Mutations in a nanobody against divalent cation tolerance protein

Target, divalent cation tolerance protein: MFSICYVTTPTMIVASTLSKILVQNRRVAACVNIVPSVTSVYEWEGELKEDTECLMIIKTQTSRVKDIIELVKANHPYDCPEIISMPMGEGYVPYLDWISQKTGSRIG

Starting nanobody: QVQLVESGGGLVQAGGSLRLSCAASGSIENIEYMGWYRQAPGKQRELVAAINSYKGLFYADSVKGRFTLSRDNAKNTVYLQMNSLKPEDTAVYYCNVLAEESYWGQGTQVTVSS

The predicted pose of the binder on its target:
């Protein structure tokens, strides 16, 4: 089973740093696409807010999503960062196999 | 474990300068990111300046041209030179280091009087 996670960050330097941690250091994500500019529109304390942020689109195995949540929570500058996931539907099998290879668990 | 030692805060008149330092010590493995955040009373914490091993340097628009971030990799220390200080720069400044985990300093107060 495969999942896509969405994480927003306030700046590109935070997004790129988290991506390296997830993909290279901890190997809990196979790939992160970074959309460098998104507009986040929401209501906060009775006001309509509009922020410019970066969006991380994280491809991984569903079994690694909890690890991603914990790592992003621990390393994100916000107290309650946006971290959500969705199940991946059908995909190109060789690419899905590659995701498994990049994020496979090592139970020691 | 990693320990962060912040210094350099204090009281300064508008137009003045301060230099903050943050030294990381202890069991430091592959520091990925060092930066400064600030938080004024009643406001959200904001990233002021940061440097990482991958994408380089960041400055918030509100401080560009006035603040300069520098790093001494041999000492695992980051410096924030703050020039042309304004009352709106008044805040608690926090050092943040990402390595194996995220580490935060205790904060140092910067107060800019008009």
């Amino acid at each position: 089973m495969f999942s896509i996670c969405y994480v927003t960050t306030p700046t590109m330097i935070v997004a790129s740093t988290l991506s390296k941690i997830l993909v290279q250091n901890r190997r809990v994500a196979a790939c992160v696409n970074i959309v460098p500019s998104v507009t986040s529109v929401y209501e906060w304390e009775g006001e309509l807010k509009e922020d410019t942020e970066c969006l991380m689109i994280i491809k991984t195995q569903t079994s690694r999503v909890k690890d991603i949540i914990e790592l992003v929570k621990a390393n994100h500058p916000y107290d309650c960062p946006e971290i959500i996931s969705m199940p991946m539907g059908e995909g190109y099998v060789p690419y899905l196999d590659w995701i498994s290879q990049k994020t496979g668990s090592r139970i020691g | 474990q990693v320990q962060l030692v912040e210094s350099g805060g204090g009281l300064v008149q508008a137009g003045g300068s301060l230099r903050l330092s943050c030294a990381a010590s202890g069991s430091i493995e592959n520091i990925e990111y060092m930066g400064w955040y600030r938080q004024a009373p009643g406001k959200q914490r904001e990233l002021v300046a940061a440097i990482n091993s991958y994408k380089g340097l960041f400055y918030a628009d509100s401080v560009k041209g006035r603040f300069t971030l520098s790093r001494d990799n041999a000492k695992n220390t980051v410096y924030l030179q703050m020039n042309s200080l304004k009352p709106e720069d008044t805040a608690v400044y926090y050092c943040n280091v990402l390595a194996e985990e995220s580490y935060w300093g205790q904060g140092t107060q910067v107060t800019v009087s008009s």

The site on the target comprises a helical stretch from Met12 to Arg26, preceded by Thr11, and a helix end at Lys73 to Asn75 that runs into a loop, His76 to Asp79. Numbering is sequential along each chain, not by an antibody scheme. Structures and outcomes here are all computed: a model's assessment of the interface decides each comparison, and nothing is assayed.

Each variant is compared with the parent sequence, the best design up to that point. Mutations are always in the nanobody.

1. What do Ile51Leu in CDR2 and Leu98Glu in CDR3 do together? Predicted binding is weaker. In the parent, Ile51 only grazes target Ile13, while Leu98 rests against target Asn75. The variant has no reliable pose. Putting a charge into a packed position may be costly, but the two mutations cannot be separated.

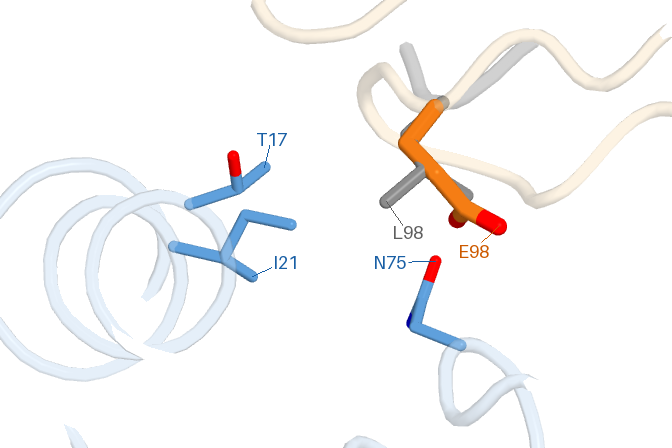
Leu98Glu, overlaid on the parent's pose near target Thr17, Ile21 and Asn75, with the old side chain gray, the new one orange and target residues blue. Here and below, any dashes link polar atoms that lie close in one sampled model; the text goes by what most predictions agree on, which may be fewer bonds.

2. How does Tyr54Val in CDR2 fare alongside Leu98Phe? The variant underperforms in silico. Tyr54 lies against target Ser16, which a short valine may not reach, and phenylalanine may crowd the space beside target Asn75. Both ideas are conjecture, because the model cannot place this variant with confidence.

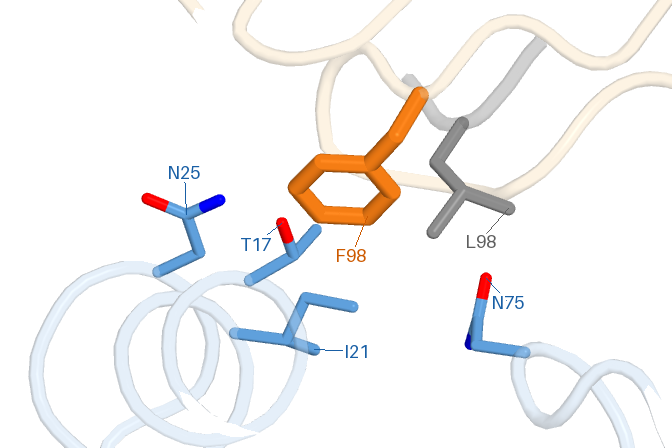
Leu98Phe with target Thr17, Ile21, Asn25 and Asn75.

3. What follows from Ala50Tyr and Phe58Leu, both in CDR2? Predicted affinity is lower. Both original residues pack against target Ile13, and Phe58 also covers Thr11. No dependable pose emerges, though a tyrosine ring plausibly needs more room than alanine's methyl group occupies.

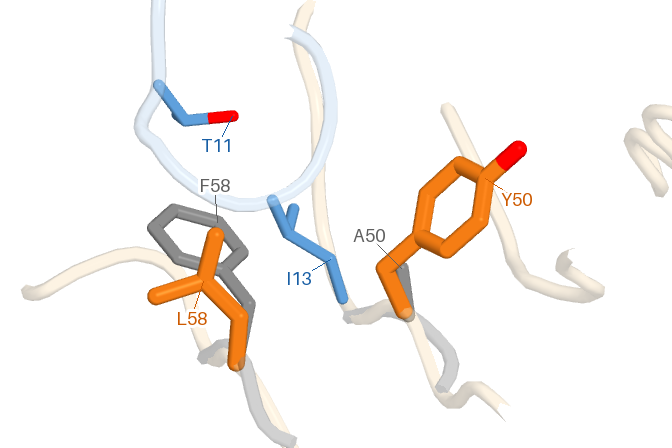
Ala50Tyr and Phe58Leu, overlaid on the parent's pose beside target Thr11 and Ile13.

4. What is the effect of Ser102Glu in CDR3? It is inferior by the score. Ser102 touches target Asn75 and forms a backbone hydrogen bond with it, whereas the glutamate variant's placement is uncertain. The end of a helix exposes carbonyl oxygens, which would be expected to disfavor a nearby negative charge.

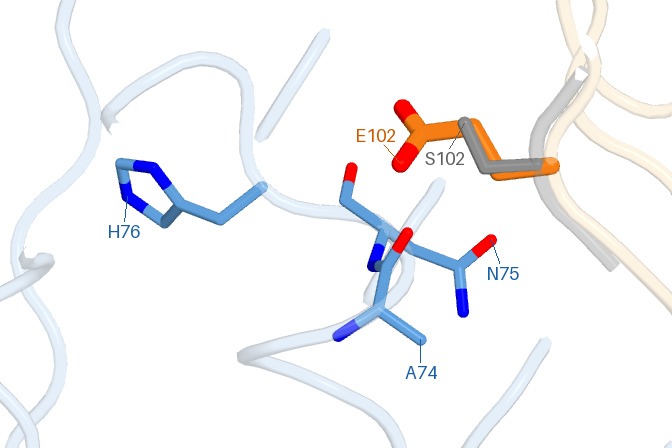
Ser102Glu, overlaid on the parent's pose near target Ala74, Asn75 and His76.

5. What happens with Glu32Asp in CDR1, Tyr54Trp and Ser102Lys? Predicted binding is much stronger, and this variant becomes the parent sequence. Asp32 gives up glutamate's salt bridge to target Lys20, keeps the hydrogen bond to Asn25 and packs against Ile21. Trp54 leaves target Ser16 to lie against Lys20 and Asn25 and hydrogen-bond to Gln24.

Lys102 packs on target Ala74, pairs with it backbone to backbone, and hydrogen-bonds to the backbone of His76 and Tyr78. Its positive amine plausibly suits these carbonyls. Nanobody Asn52 loses its contact with target Ile13. The gain belongs to the three mutations jointly.

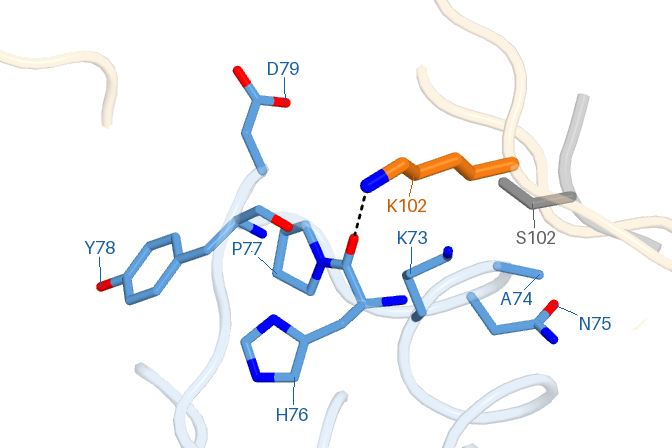
Ser102Lys with the target segment from Lys73 to Asp79.

6. How does the new parent respond to Ala50Gly and Ile51Ser? Predicted affinity is far lower, with no trustworthy pose. Glycine removes the methyl group that meets target Ile13. Ile51 hardly contacts the target, so any cost of serine might instead come from loosening the nanobody's own packing.

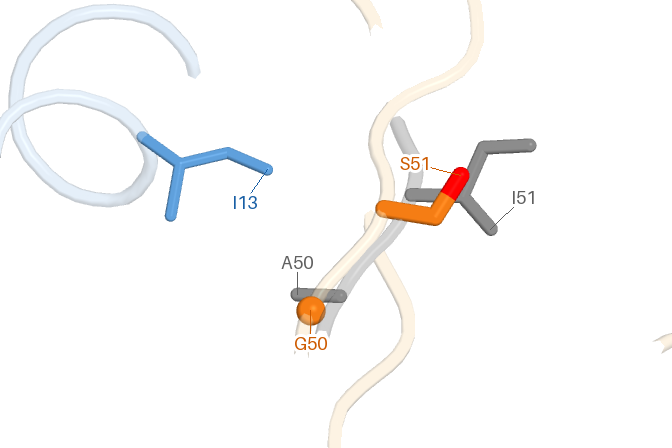
Ala50Gly and Ile51Ser beside target Ile13.

7. What comes of Tyr33Met in CDR1 with Glu101Arg and Lys102Arg in CDR3? The variant underperforms badly in silico and cannot be positioned reliably. In the parent, Tyr33 covers target Ile13 and Thr17, and Glu101 rests on Ala74. Arginine keeps the charge of Lys102, but its broad, flat tip may fit the target's backbone differently. Any of the three could be responsible.

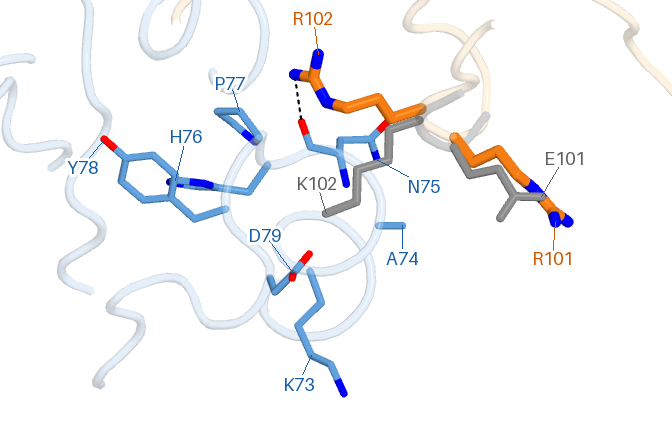
Lys102Arg and Glu101Arg with target Lys73 to Asp79.

8. Where does the combination of Tyr33Trp, Ile51Leu and Leu98Tyr lead? Predicted binding is much weaker. Larger rings replace side chains already packed against the target, at Ile13 and Thr17 for position 33 and at Asn75 for position 98. Crowding is possible, but without a credible pose it cannot be confirmed, nor can Leu51's part be judged.

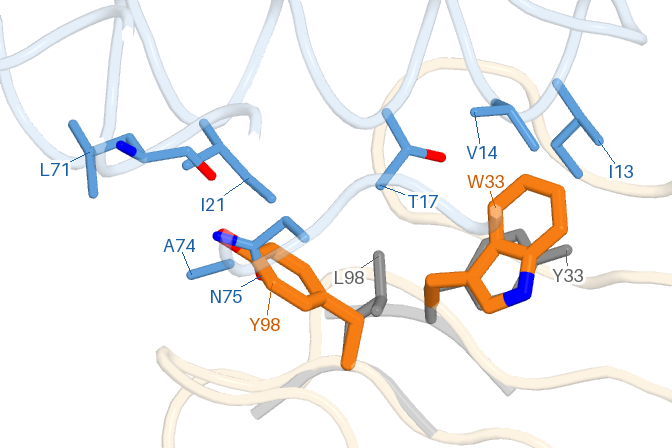
Tyr33Trp and Leu98Tyr, overlaid on the parent's pose near target Ile13, Val14, Thr17, Ile21 and Asn75.

9. What about Phe58Met with Leu98Asp? This pair is far inferior by the score, and its binding geometry is unresolved. Methionine replaces the ring lying on target Thr11 and Ile13. Aspartate puts a short, charged group where leucine meets target Asn75, and may be costly to shield from water.

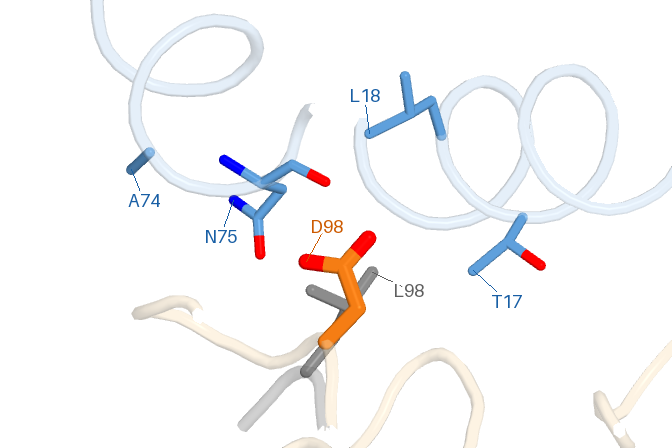
Leu98Asp, overlaid on the parent's pose near target Thr17, Leu18, Ala74 and Asn75.

10. What results from Trp54Asp, Leu98Ile and Lys102Arg? Predicted affinity drops sharply, and the model settles on no convincing pose. Aspartate lacks the broad surface that Trp54 lays against target Lys20 and Asn25. The other mutations keep their chemical class but change shape beside target Ala74 and Asn75, so the cause remains open.

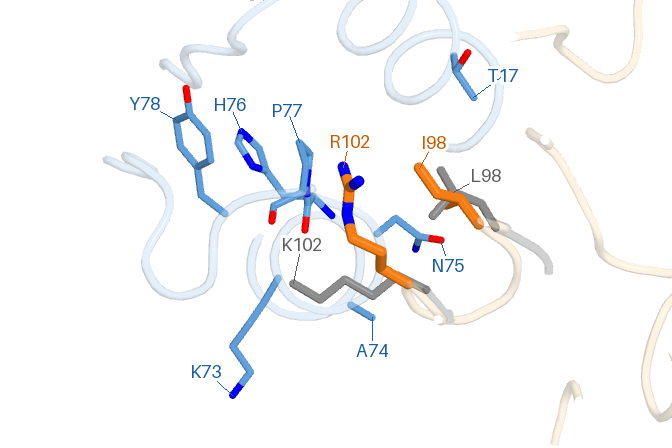
Lys102Arg and Leu98Ile, overlaid on the parent's pose near target Thr17 and Lys73 to Tyr78.

11. What does Trp54Asn do alone? Predicted binding is far weaker. Asparagine can donate a hydrogen bond, as Trp54 does to target Gln24, but it offers little surface to Lys20 and Asn25. Although the variant's pose is uncertain, this single change shows that the parent's prediction depends on position 54.

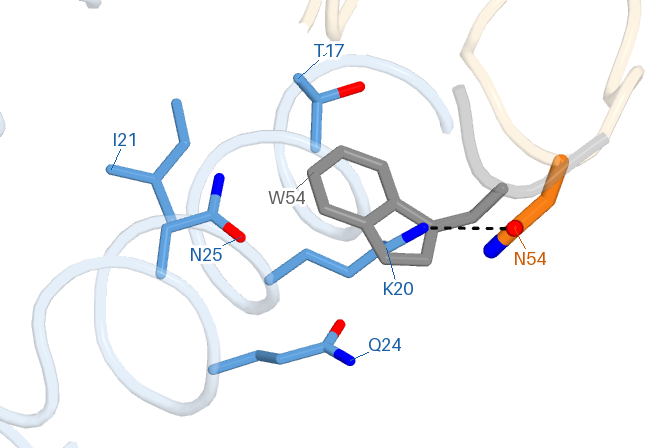
Trp54Asn with target Thr17, Lys20, Ile21, Gln24 and Asn25.

12. And Trp54Gln? It too underperforms by a wide margin in silico, again without a reliable pose. Glutamine reaches farther than asparagine with the same amide group. The two results suggest that hydrogen bonding alone cannot replace the indole ring's packing along target Lys20.

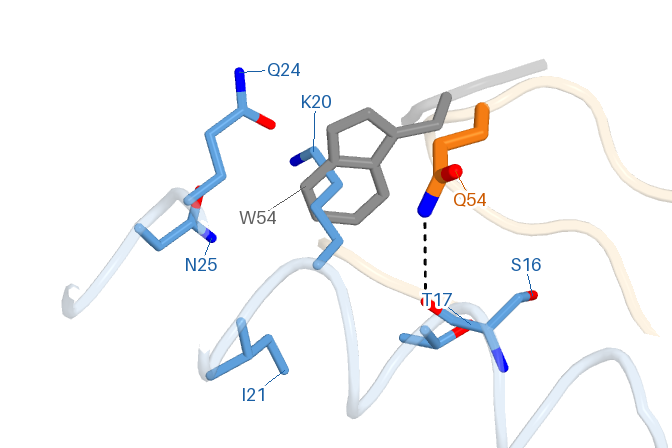
Trp54Gln with target Ser16, Thr17, Lys20, Ile21, Gln24 and Asn25.

13. How does Tyr33Ser compare with the parent? Predicted affinity is much lower. Serine keeps a hydroxyl group but loses the ring that covers target Ile13 and Thr17. The model finds no secure placement, and the likely inference is that this position needs more nonpolar bulk than serine supplies.

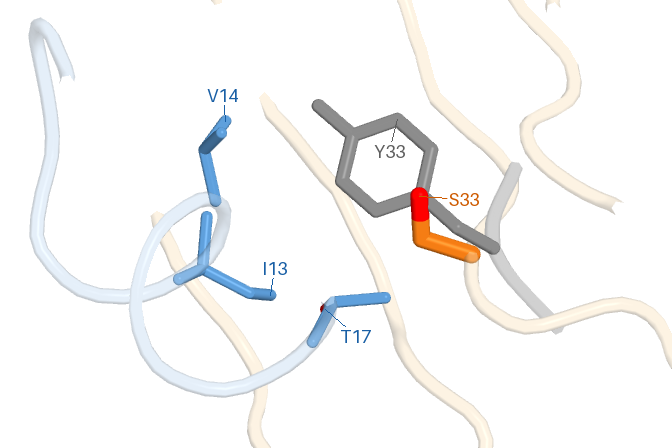
Tyr33Ser, overlaid on the parent's pose beside target Ile13, Val14 and Thr17.

14. What is the outcome of Phe58Glu? The variant is far superior by the score and becomes the parent sequence. Glu58 gives up phenylalanine's packing on target Thr11, still touches Ile13, and adds a hydrogen bond to the Ile13 backbone. Nanobody Asn52 also gains packing on target Thr17.

Target Ile13 lies in the first turn of a helix, where backbone NH groups lack partners. A carboxylate can cap them, which the leucine and methionine tried here earlier could not do, and this probably explains the gain.

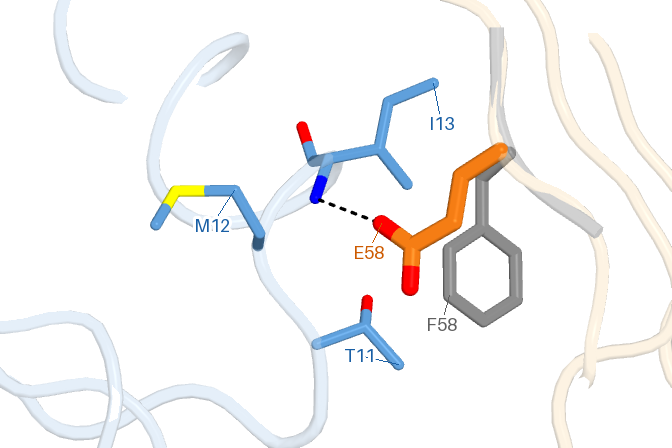
Phe58Glu with target Thr11, Met12 and Ile13.

15. What do Tyr33Leu and, in CDR3, Glu100Gly do to this parent? Predicted binding is stronger, and both are carried forward. Tyr33 here contacts target Ile13, Val14 and Thr17. Leu33 keeps only Thr17, while nanobody Asn52 regains Ile13. Glu100 merely brushes target Asn75, and Gly100 stays just as loosely near Arg26, Ala74 and Asn75. The contacts do not clearly explain the gain, but they show that position 33 need not be aromatic.

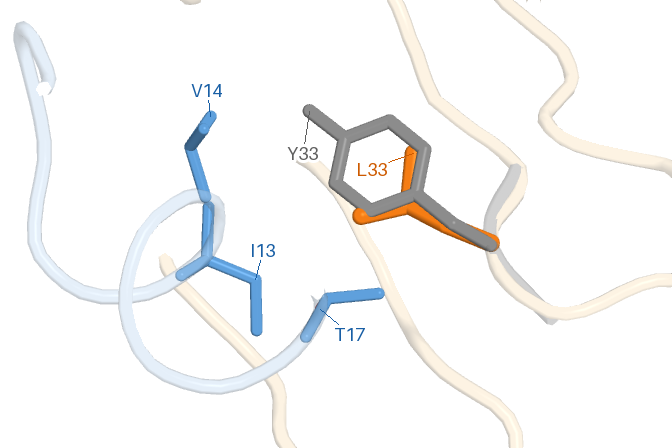
Tyr33Leu with target Ile13, Val14 and Thr17.

16. How does Trp54Phe fare together with Glu101Trp? Predicted affinity is lower. Phe54 still packs on target Lys20 but loses Asn25 and, having no ring NH, the hydrogen bond to Gln24. Trp101 touches only target Ala74, as glutamate does, and nanobody Lys102 loses its packing on Asn75. The losses at position 54 are a plausible cause, though neither mutation is isolated.

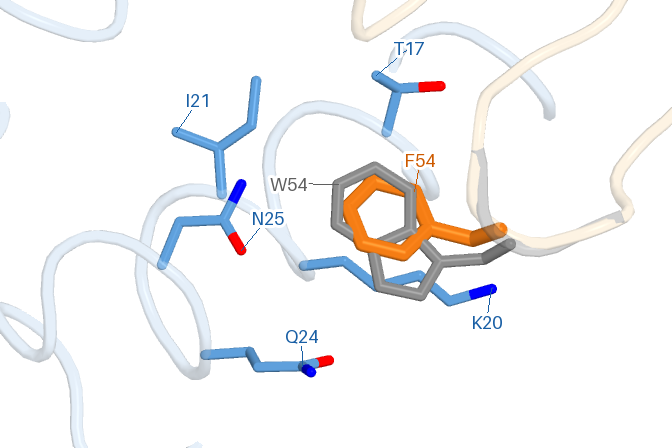
Trp54Phe with target Thr17, Lys20, Ile21, Gln24 and Asn25.

The best design overall is variant 15, which carries Glu32Asp, Tyr33Leu, Tyr54Trp, Phe58Glu, Glu100Gly and Ser102Lys. Its modelled interface is confident, and its predicted binding is far stronger than that of the starting nanobody.

Final nanobody: QVQLVESGGGLVQAGGSLRLSCAASGSIENIDLMGWYRQAPGKQRELVAAINSWKGLEYADSVKGRFTLSRDNAKNTVYLQMNSLKPEDTAVYYCNVLAGEKYWGQGTQVTVSS

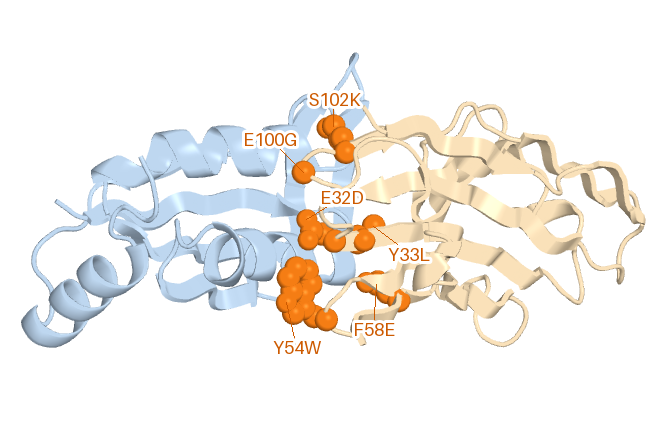
The whole final complex, with the target pale blue, the nanobody pale orange and the side chains that differ from the start as orange spheres.

Against this target, the predictions favor side chains that meet exposed backbone at the helix ends. Nanobody position 58 favors glutamate, which in the final model hydrogen-bonds to the backbone of target Met12 and Ile13. Position 102 favors lysine, which reaches the backbone of target Lys73, His76 and Tyr78, although it arrives with two other mutations. Position 54 favors tryptophan, which both packs on target Lys20 and Asn25 and hydrogen-bonds to Gln24.

Around these, the favored design has compact nonpolar side chains: Leu33 on target Thr17, Ala50 on Ile13 and Leu98 on Asn75. Nanobody Asp32 and Asn52 hydrogen-bond to target Asn25 and Thr17 respectively, and framework Tyr37, Trp104 and Leu47 pack against target Pro77 and Thr11.

The predictions most clearly disfavor amide side chains at 54, serine at 33 and glutamate at 102, each tested alone. Replacing Ala50, Ile51 or Leu98, or putting arginine at 102, also accompanies weaker predicted binding every time, but only in combinations, so those cautions are less certain.